User: The target is Glutaredoxin-1: MFVVIFGRPGCPYCVRAVELSEKLTEQRDGFKFKYVDIHAEGISKADLEKTVGKPVETVPQIFVDEVHVGGYTEFEQYVRSNNLLG
The starting design is a 91-residue minibinder: GLSLKEKRKILLKVLKKNYKDLKKDKIGKFDERVKKSGDYSNYKKKKQEVYELIEILMVFILRRVARQLGMSKKDAEEFIKMARRYMKKNQ

This is the structural model for those sequences.
């Protein structure tokens, strides 16, 4: 399972998403994630909107196995609904 | 609806157009930053990291469009495998 988190500095929900992903890495063999700082990497709002396929107003934006799940709330729900921290 | 051949044609157009645009933008900005700073340390490695980010963005776009076209998971994965080869060949 591979998670990509698009975020920026000073974003509390981005920190929470990384913390949840670090916990998953510790507990699940083969779990990997990548944090992408959109400012450092020059990823615009327009880039994210093209990638997500709809308007983007907030960070984080999170992909699980190349499928968009949403922000932190949706990611946490995905983890719970799929029993990933069993 | 659309045949598998027609769906693949649409995805190929999306791939070629968007990969060209992402390269022009992201690699162009990277090379501009290096030229302005004069810092060519680890140039090949740093440039490859930009291509890896472009590939991540491209795959997310292609998977979204494949789903919108109603492609099976198997057919989408086969196309994405070819798309990764295309992108590596056309860096």
């Amino acid at each position: 399972m591979f998670v990509v988190i698009f975020g920026r500095p000073g974003c509390p929900y981005c920190v929470r998403a990384v913390e949840l992903s670090e916990k998953l890495t510790e507990q699940r063999d083969g779990f990997k994630f990548k944090y992408v700082d959109i400012h450092a990497e020059g990823i615009s709002k327009a880039d994210l909107e093209k990638t997500v396929g709809k308007p983007v107003e907030t960070v984080p934006q999170i992909f699980v196995d190349e499928v968009h799940v949403g922000g932190y709330t949706e990611f946490e729900q995905y983890v719970r609904s799929n029993n990933l921290l069993g | 609806g659309l045949s598998l051949k027609e769906k693949r044609k649409i995805l190929l157009k999306v791939l070629k157009k968007n990969y060209k645009d992402l390269k022009k933008d992201k690699i162009g900005k990277f090379d501009e930053r290096v030229k302005k700073s004069g810092d060519y340390s680890n140039y090949k490695k740093k440039k490859q990291e930009v291509y890896e980010l472009i590939e991540i963005l491209m795959v997310f776009i292609l998977r979204r469009v494949a789903r919108q076209l109603g492609m099976s998971k198997k057919d989408a994965e086969e196309f994405i495998k070819m798309a990764r080869r295309y992108m590596k060949k056309n860096q």
Where do they meet?

Reply: The binder's second helix lies across a hydrophobic patch that includes target strand residues Val4, Phe6, Val36 and Phe63. Its first helix reaches target Gly42, Asp47 and Lys50, and its third reaches target Glu66. All structures and mutation effects here are computed predictions, not measurements. Each round mutates the best binder so far, called the reference, and is judged against it.

User: Could Arg64 to Tyr give the binder a tighter hold on the target?

Reply: No, the predicted hold is far looser. On the second helix, Arg64 hydrogen-bonds to the backbone of target Lys50 and rests against Gly53. The tyrosine variant has no reliable placement, perhaps because a rigid ring cannot reproduce arginine's flexible reach.

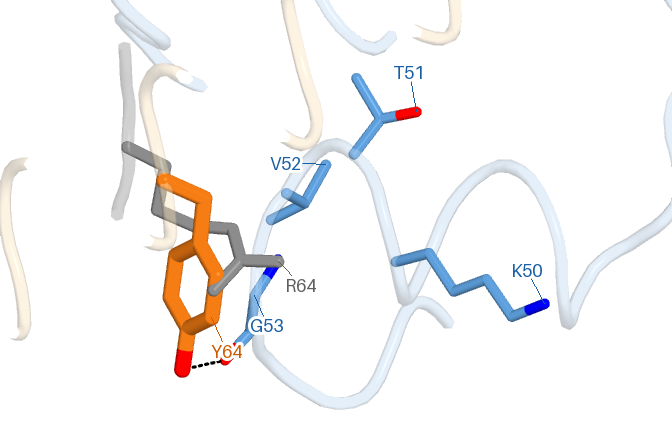
Binder Arg64 to Tyr beside target Lys50 and Gly53, with the old side chain gray, the new one orange and target residues blue. Here and below, any dashes link polar atoms that lie close in one sampled model; a bond that most other predictions lack is treated as absent in the text.

User: Does Lys26 to Tyr weaken or strengthen the association?

Reply: It weakens it sharply in the prediction. Lys26, on the first helix, forms a salt bridge with target Asp47 and a hydrogen bond to the Gly42 backbone. Tyrosine instead lies against target Ile43 and Asp47, hydrogen-bonding to the latter. Its bulky ring may fit poorly despite those contacts.

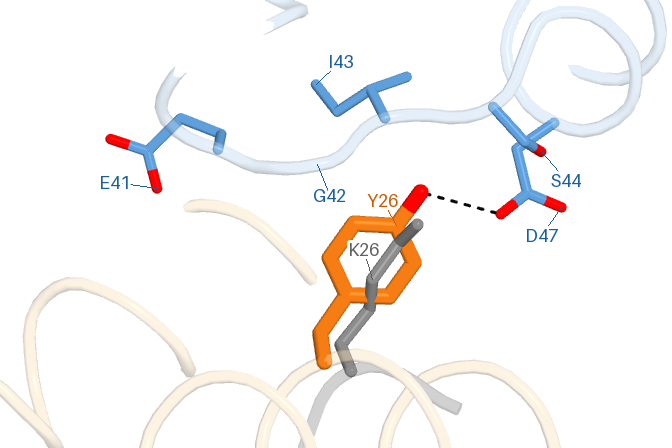
Lys26 to Tyr beside target Gly42, Ile43 and Asp47.

User: Is binding increased, decreased or unchanged by Phe60 to Asn?

Reply: Predicted binding is greatly decreased. From the second helix, Phe60 covers target Val4, Phe6, Thr51, Phe63 and Glu66. Asparagine gains a hydrogen bond to the Glu66 backbone but leaves Val4 and Phe6, and binder Leu57 also loses target Phe6. A polar amide probably suits this oily patch badly.

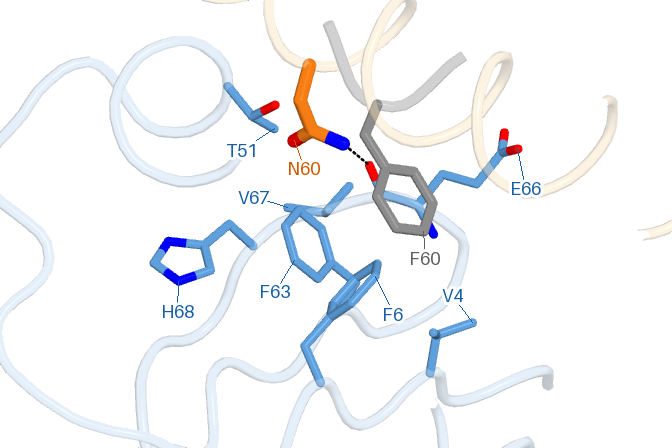
Phe60 to Asn among target Val4, Phe6, Phe63 and Glu66.

User: Assess whether Leu57 to Val with Arg64 to Met damages binding.

Reply: It does; modelled binding suffers badly, and no dependable complex emerges. Valine shortens the second-helix side chain that meets target Phe6, while methionine cannot donate arginine's hydrogen bond to target Lys50. Either mutation could be responsible.

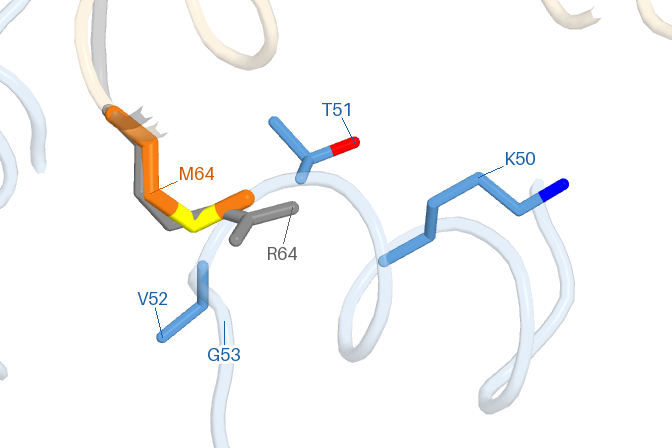
Arg64 to Met near target Lys50 and Gly53, with the variant laid onto the reference's pose.

User: Could Arg67 to Lys tighten the hold?

Reply: No, the predicted hold stays similar, so the starting design remains the reference. Arg67, on the second helix, only grazes target Val67, and lysine makes no consistent contact. There seems little to lose at this edge.

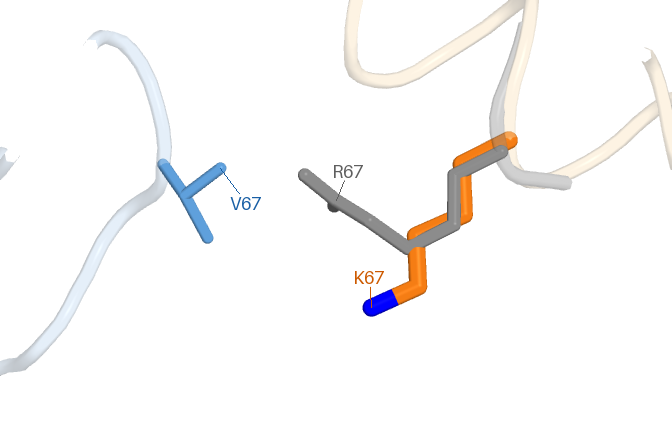
Binder Arg67 to Lys near target Val67.

User: Does Arg64 to Asp weaken or strengthen the association?

Reply: It is predicted to weaken it severely, leaving the binder's position uncertain. Aspartate is short, negative and unable to donate arginine's hydrogen bond to the target Lys50 backbone. Like the tyrosine result, this suggests that arginine's reach and hydrogen bonding matter.

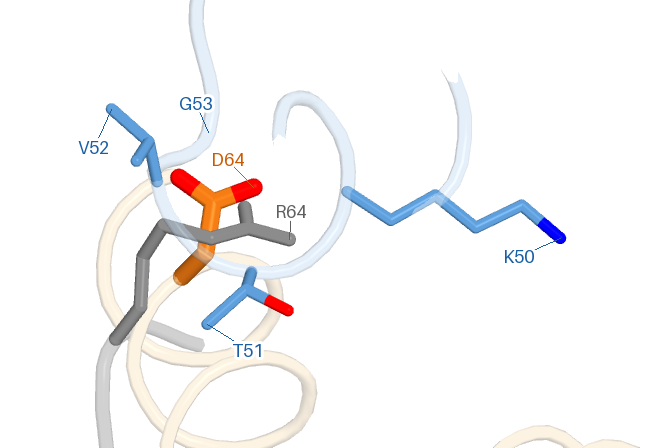
Arg64 to Asp beside target Lys50, Thr51, Val52 and Gly53.

User: Classify the effect of Lys26 to Asn together with Leu53 to His.

Reply: Computed binding is greatly decreased. In the reference, Lys26 pairs with target Asp47, and Leu53, on the second helix, nestles against target Val36, Glu41 and Ile43. The variant cannot be placed with confidence. A polar ring at 53 may disrupt that packing, but the two effects cannot be separated.

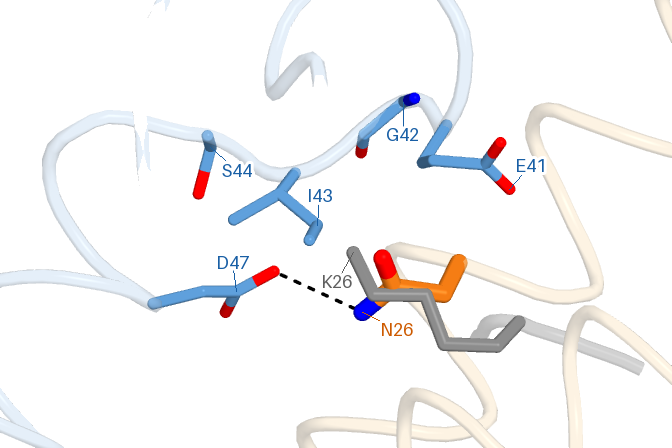
Lys26 to Asn near target Gly42, Ile43 and Asp47.

User: Does Leu53 to Phe damage binding?

Reply: It does; predicted binding suffers heavily, with no convincing bound arrangement. Phenylalanine is still hydrophobic, so the space leucine fills beside target Val36, Glu41 and Ile43 may be the wrong shape for a ring.

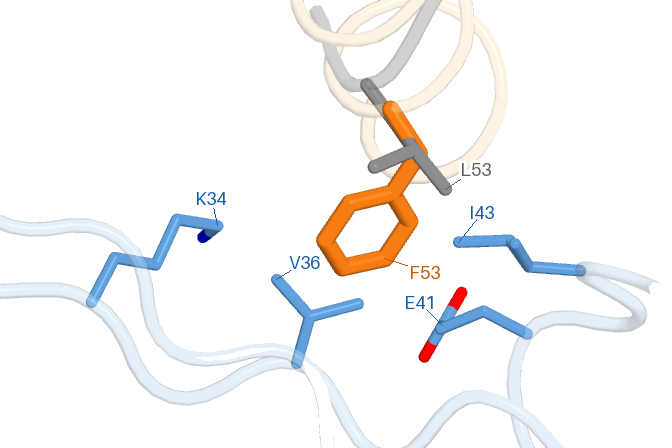
Leu53 to Phe among target Val36, Glu41 and Ile43.

User: Could Leu57 to Lys give a tighter hold?

Reply: No, a much looser hold is expected. Leucine touches target Phe6, whereas the lysine variant finds no settled position. Burying a charge against this hydrophobic surface is probably costly.

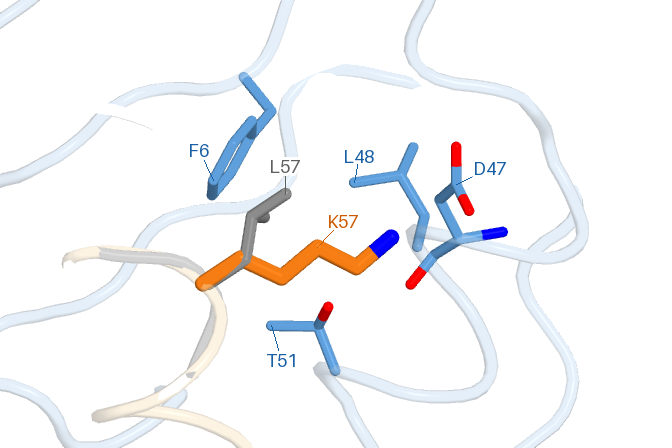
Leu57 to Lys near target Phe6, Asp47 and Thr51, with the variant laid onto the reference's pose.

User: Does Phe60 to Val with Arg84 to Lys weaken or strengthen the association?

Reply: It does neither in the prediction, and the pair is not kept. Valine loses target Val4 and Phe6 but retains Thr51, Phe63 and Glu66, while Lys84, on the third helix, preserves the salt bridge to target Glu66. Binder Leu57, Ile61 and Arg64 gain contacts with target Thr51, which may offset the missing ring.

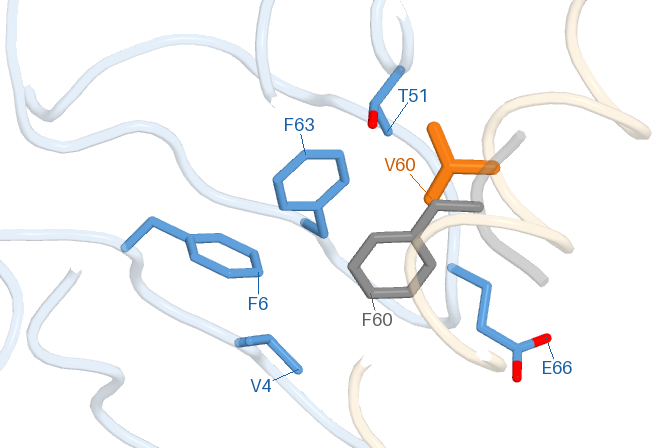
Phe60 to Val among target Val4, Phe6, Thr51 and Phe63.

User: How would you classify the effect of Leu57 to Met?

Reply: Predicted binding is increased, and this variant becomes the reference. Methionine keeps leucine's contact with target Phe6 and also reaches Ile43, while binder Ile61 gains target Thr51. A longer, flexible nonpolar chain appears to fill this space better.

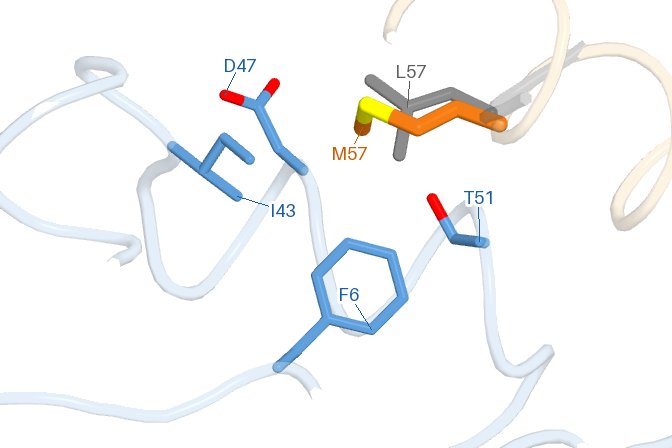
Leu57 to Met beside target Phe6, Ile43 and Thr51.

User: Assess whether Phe60 to His damages binding.

Reply: It does; modelled binding falls steeply, and the complex is no longer well defined. Histidine keeps a ring but brings polar nitrogens to where phenylalanine meets target Val4, Phe6 and Phe63. As with asparagine, polarity is the likely problem.

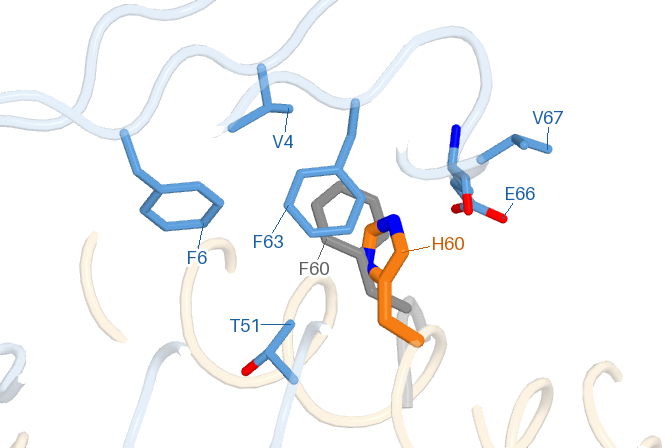
Phe60 to His among target Val4, Phe6 and Phe63.

User: Could Leu53 to Tyr with Ile56 to Gln tighten the hold?

Reply: No, the computed hold is far looser, without a trustworthy placement. Tyrosine puts another ring where leucine meets target Val36, Glu41 and Ile43. Glutamine adds polarity where Ile56, a helical turn away, meets target Phe2, Val4 and Lys34. Both may hurt, but neither is tested alone.

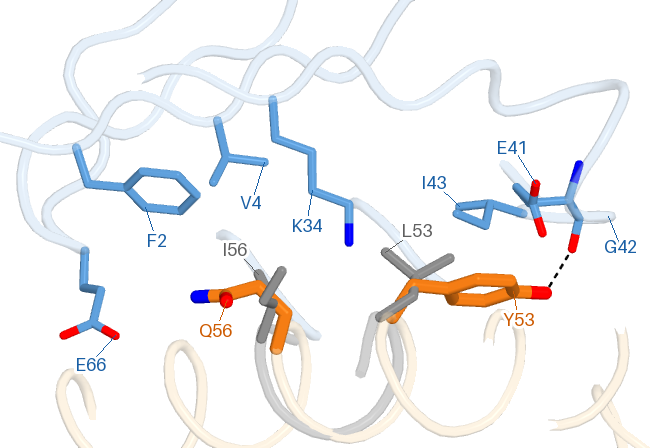
Leu53 to Tyr and Ile56 to Gln near target Phe2, Val4, Lys34, Glu41 and Ile43.

User: Does Asp25 to Glu weaken or strengthen the association?

Reply: It greatly weakens the predicted association. Asp25, on the first helix, sits near the like charge of target Asp47, and so does glutamate. The longer chain might worsen the repulsion, though the contacts alone do not explain so large a drop.

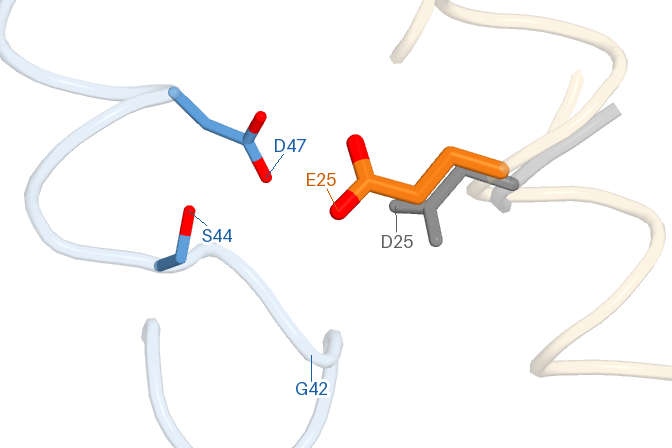
Asp25 to Glu near target Gly42, Ser44 and Asp47.

User: Is binding increased, decreased or unchanged by Asp25 to Ser?

Reply: It is predicted to increase, so Ser25 joins Met57 in the reference. Neutral serine just brushes target Asp47, probably relieving the repulsion. Binder Asp21 gains a salt bridge with target Lys50, and binder Ile27 meets target Ile43. Binder Lys26 loses its salt bridge and hydrogen bond and simply rests on target Gly42, suggesting those bonds are dispensable.

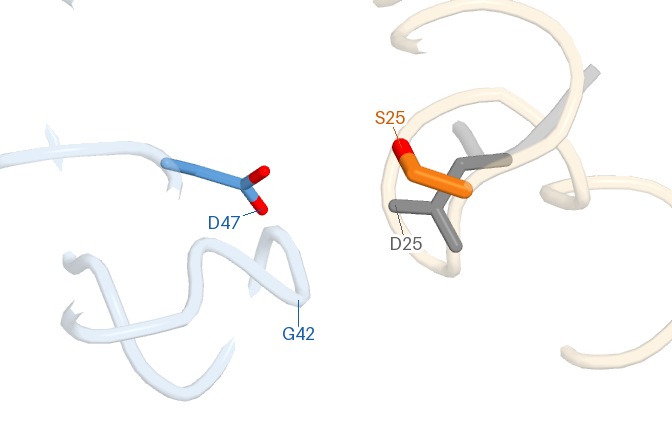
Asp25 to Ser near target Gly42 and Asp47.

User: Does Phe60 to Ile damage binding?

Reply: It doesn't; predicted binding is stable, and the reference keeps Phe60. Like valine, isoleucine holds target Thr51, Phe63 and Glu66 while giving up Val4 and Phe6. Binder Ile56 picks up target Val4. Hydrophobic character seems to matter more here than aromaticity.

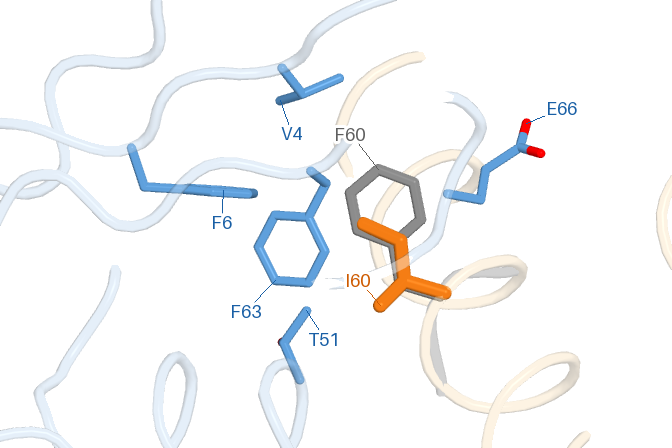
Phe60 to Ile among target Val4, Phe6, Thr51 and Phe63.

User: Could Met57 to Arg give a tighter hold?

Reply: No, the modelled hold is much looser. Methionine lies against target Phe6, Ile43 and Asp47, which arginine abandons to touch and hydrogen-bond with Thr51. Binder Lys26 regains its polar bonds, but binder Asp21 loses target Lys50. As with lysine, a charged group seems a poor substitute for nonpolar packing.

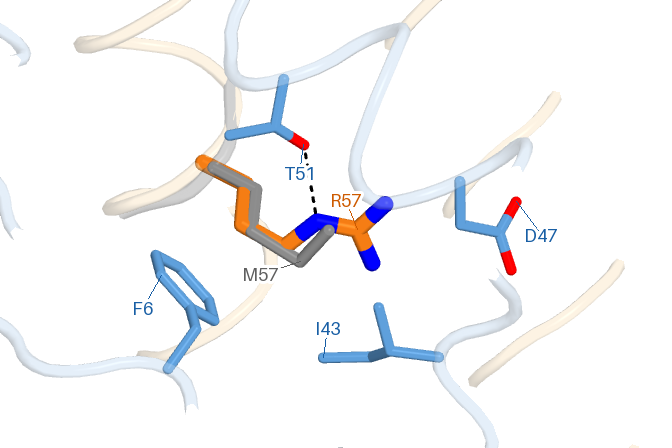
Met57 to Arg beside target Phe6, Ile43, Asp47 and Thr51.

User: Does Lys26 to Leu with Arg63 to Ala weaken or strengthen the association?

Reply: It strengthens it in the prediction, and both mutations enter the reference. Leucine meets hydrophobic target Ile43, where lysine rests on Gly42. On the second helix, Ala63 still touches target Glu66 but lacks arginine's salt bridge. Binder Leu22 and Ser25 gain packing and a hydrogen bond, respectively, with target Asp47, while binder Ile27 loses target Ile43 and Asp47. A better-seated first helix is plausible, but neither mutation can take the credit alone.

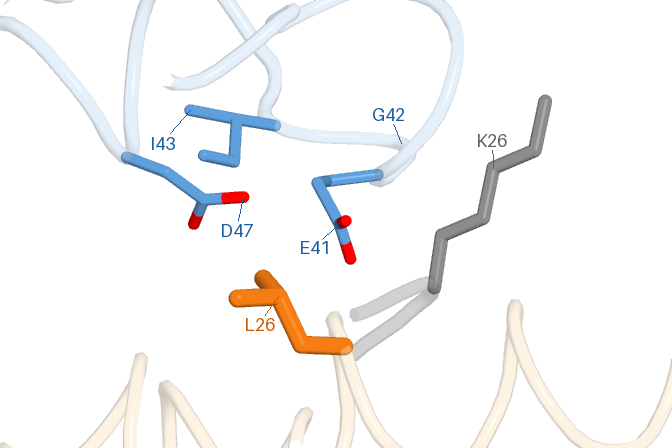
Lys26 to Leu near target Gly42, Ile43 and Asp47.

User: Classify the effect of Ala63 to Phe.

Reply: Computed binding is essentially unchanged, so Ala63 stays. Phenylalanine keeps target Glu66 and adds Val67, but binder Val59 loses its contact with target Glu66, and binder Glu77 comes close to that same negative charge. The gains and losses may cancel.

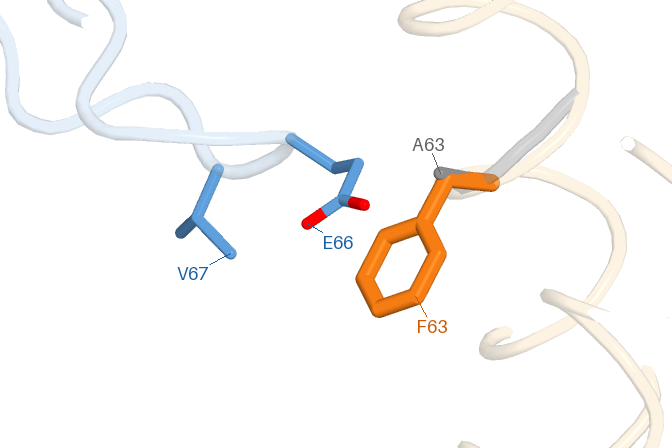
Binder Ala63 to Phe beside target Glu66 and Val67.

User: Which design comes out best overall?

Reply: It carries Asp25 to Ser, Lys26 to Leu, Leu57 to Met and Arg63 to Ala. Its interface is confidently modelled, and its predicted binding is far better than the starting design's.
Its sequence is: GLSLKEKRKILLKVLKKNYKDLKKSLIGKFDERVKKSGDYSNYKKKKQEVYELIEIMMVFILARVARQLGMSKKDAEEFIKMARRYMKKNQ

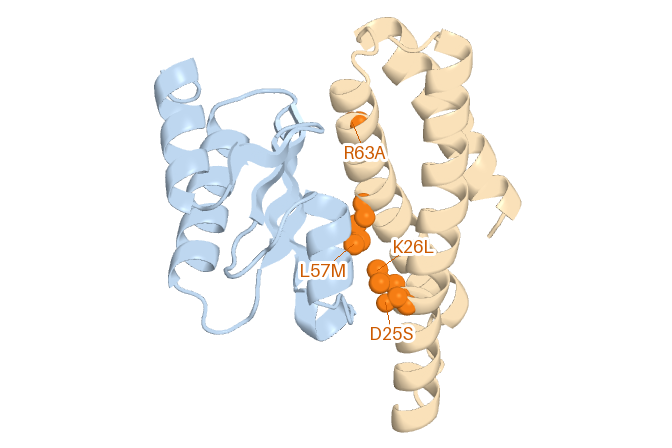
The final complex, with the target pale blue, the binder pale orange and side chains that differ from the start shown as orange spheres.

User: What does this target want from a binder?

Reply: The predictions favor a nonpolar face on the second helix, built from binder positions 53, 56, 57 and 60, covering the target's strands. Methionine does best at 57, spanning target Phe6 and Ile43. Position 60 accepts phenylalanine or isoleucine, and probably valine. Leucine remains the choice at 53, as does isoleucine at 56, on thinner evidence. Beside this face, binder Arg64 is favored, apparently for its hydrogen bond to the target Lys50 backbone.

On the first helix, the predictions favor small, neutral serine at 25, next to target Asp47, and leucine at 26, though that is tested only alongside alanine at 63. Binder positions 63 and 67 tolerate the substitutions tried. The changes to avoid, by these predictions, are negative charge at 25, tyrosine at 26, rings at 53, positive charge at 57, polar side chains at 60 and replacement of Arg64.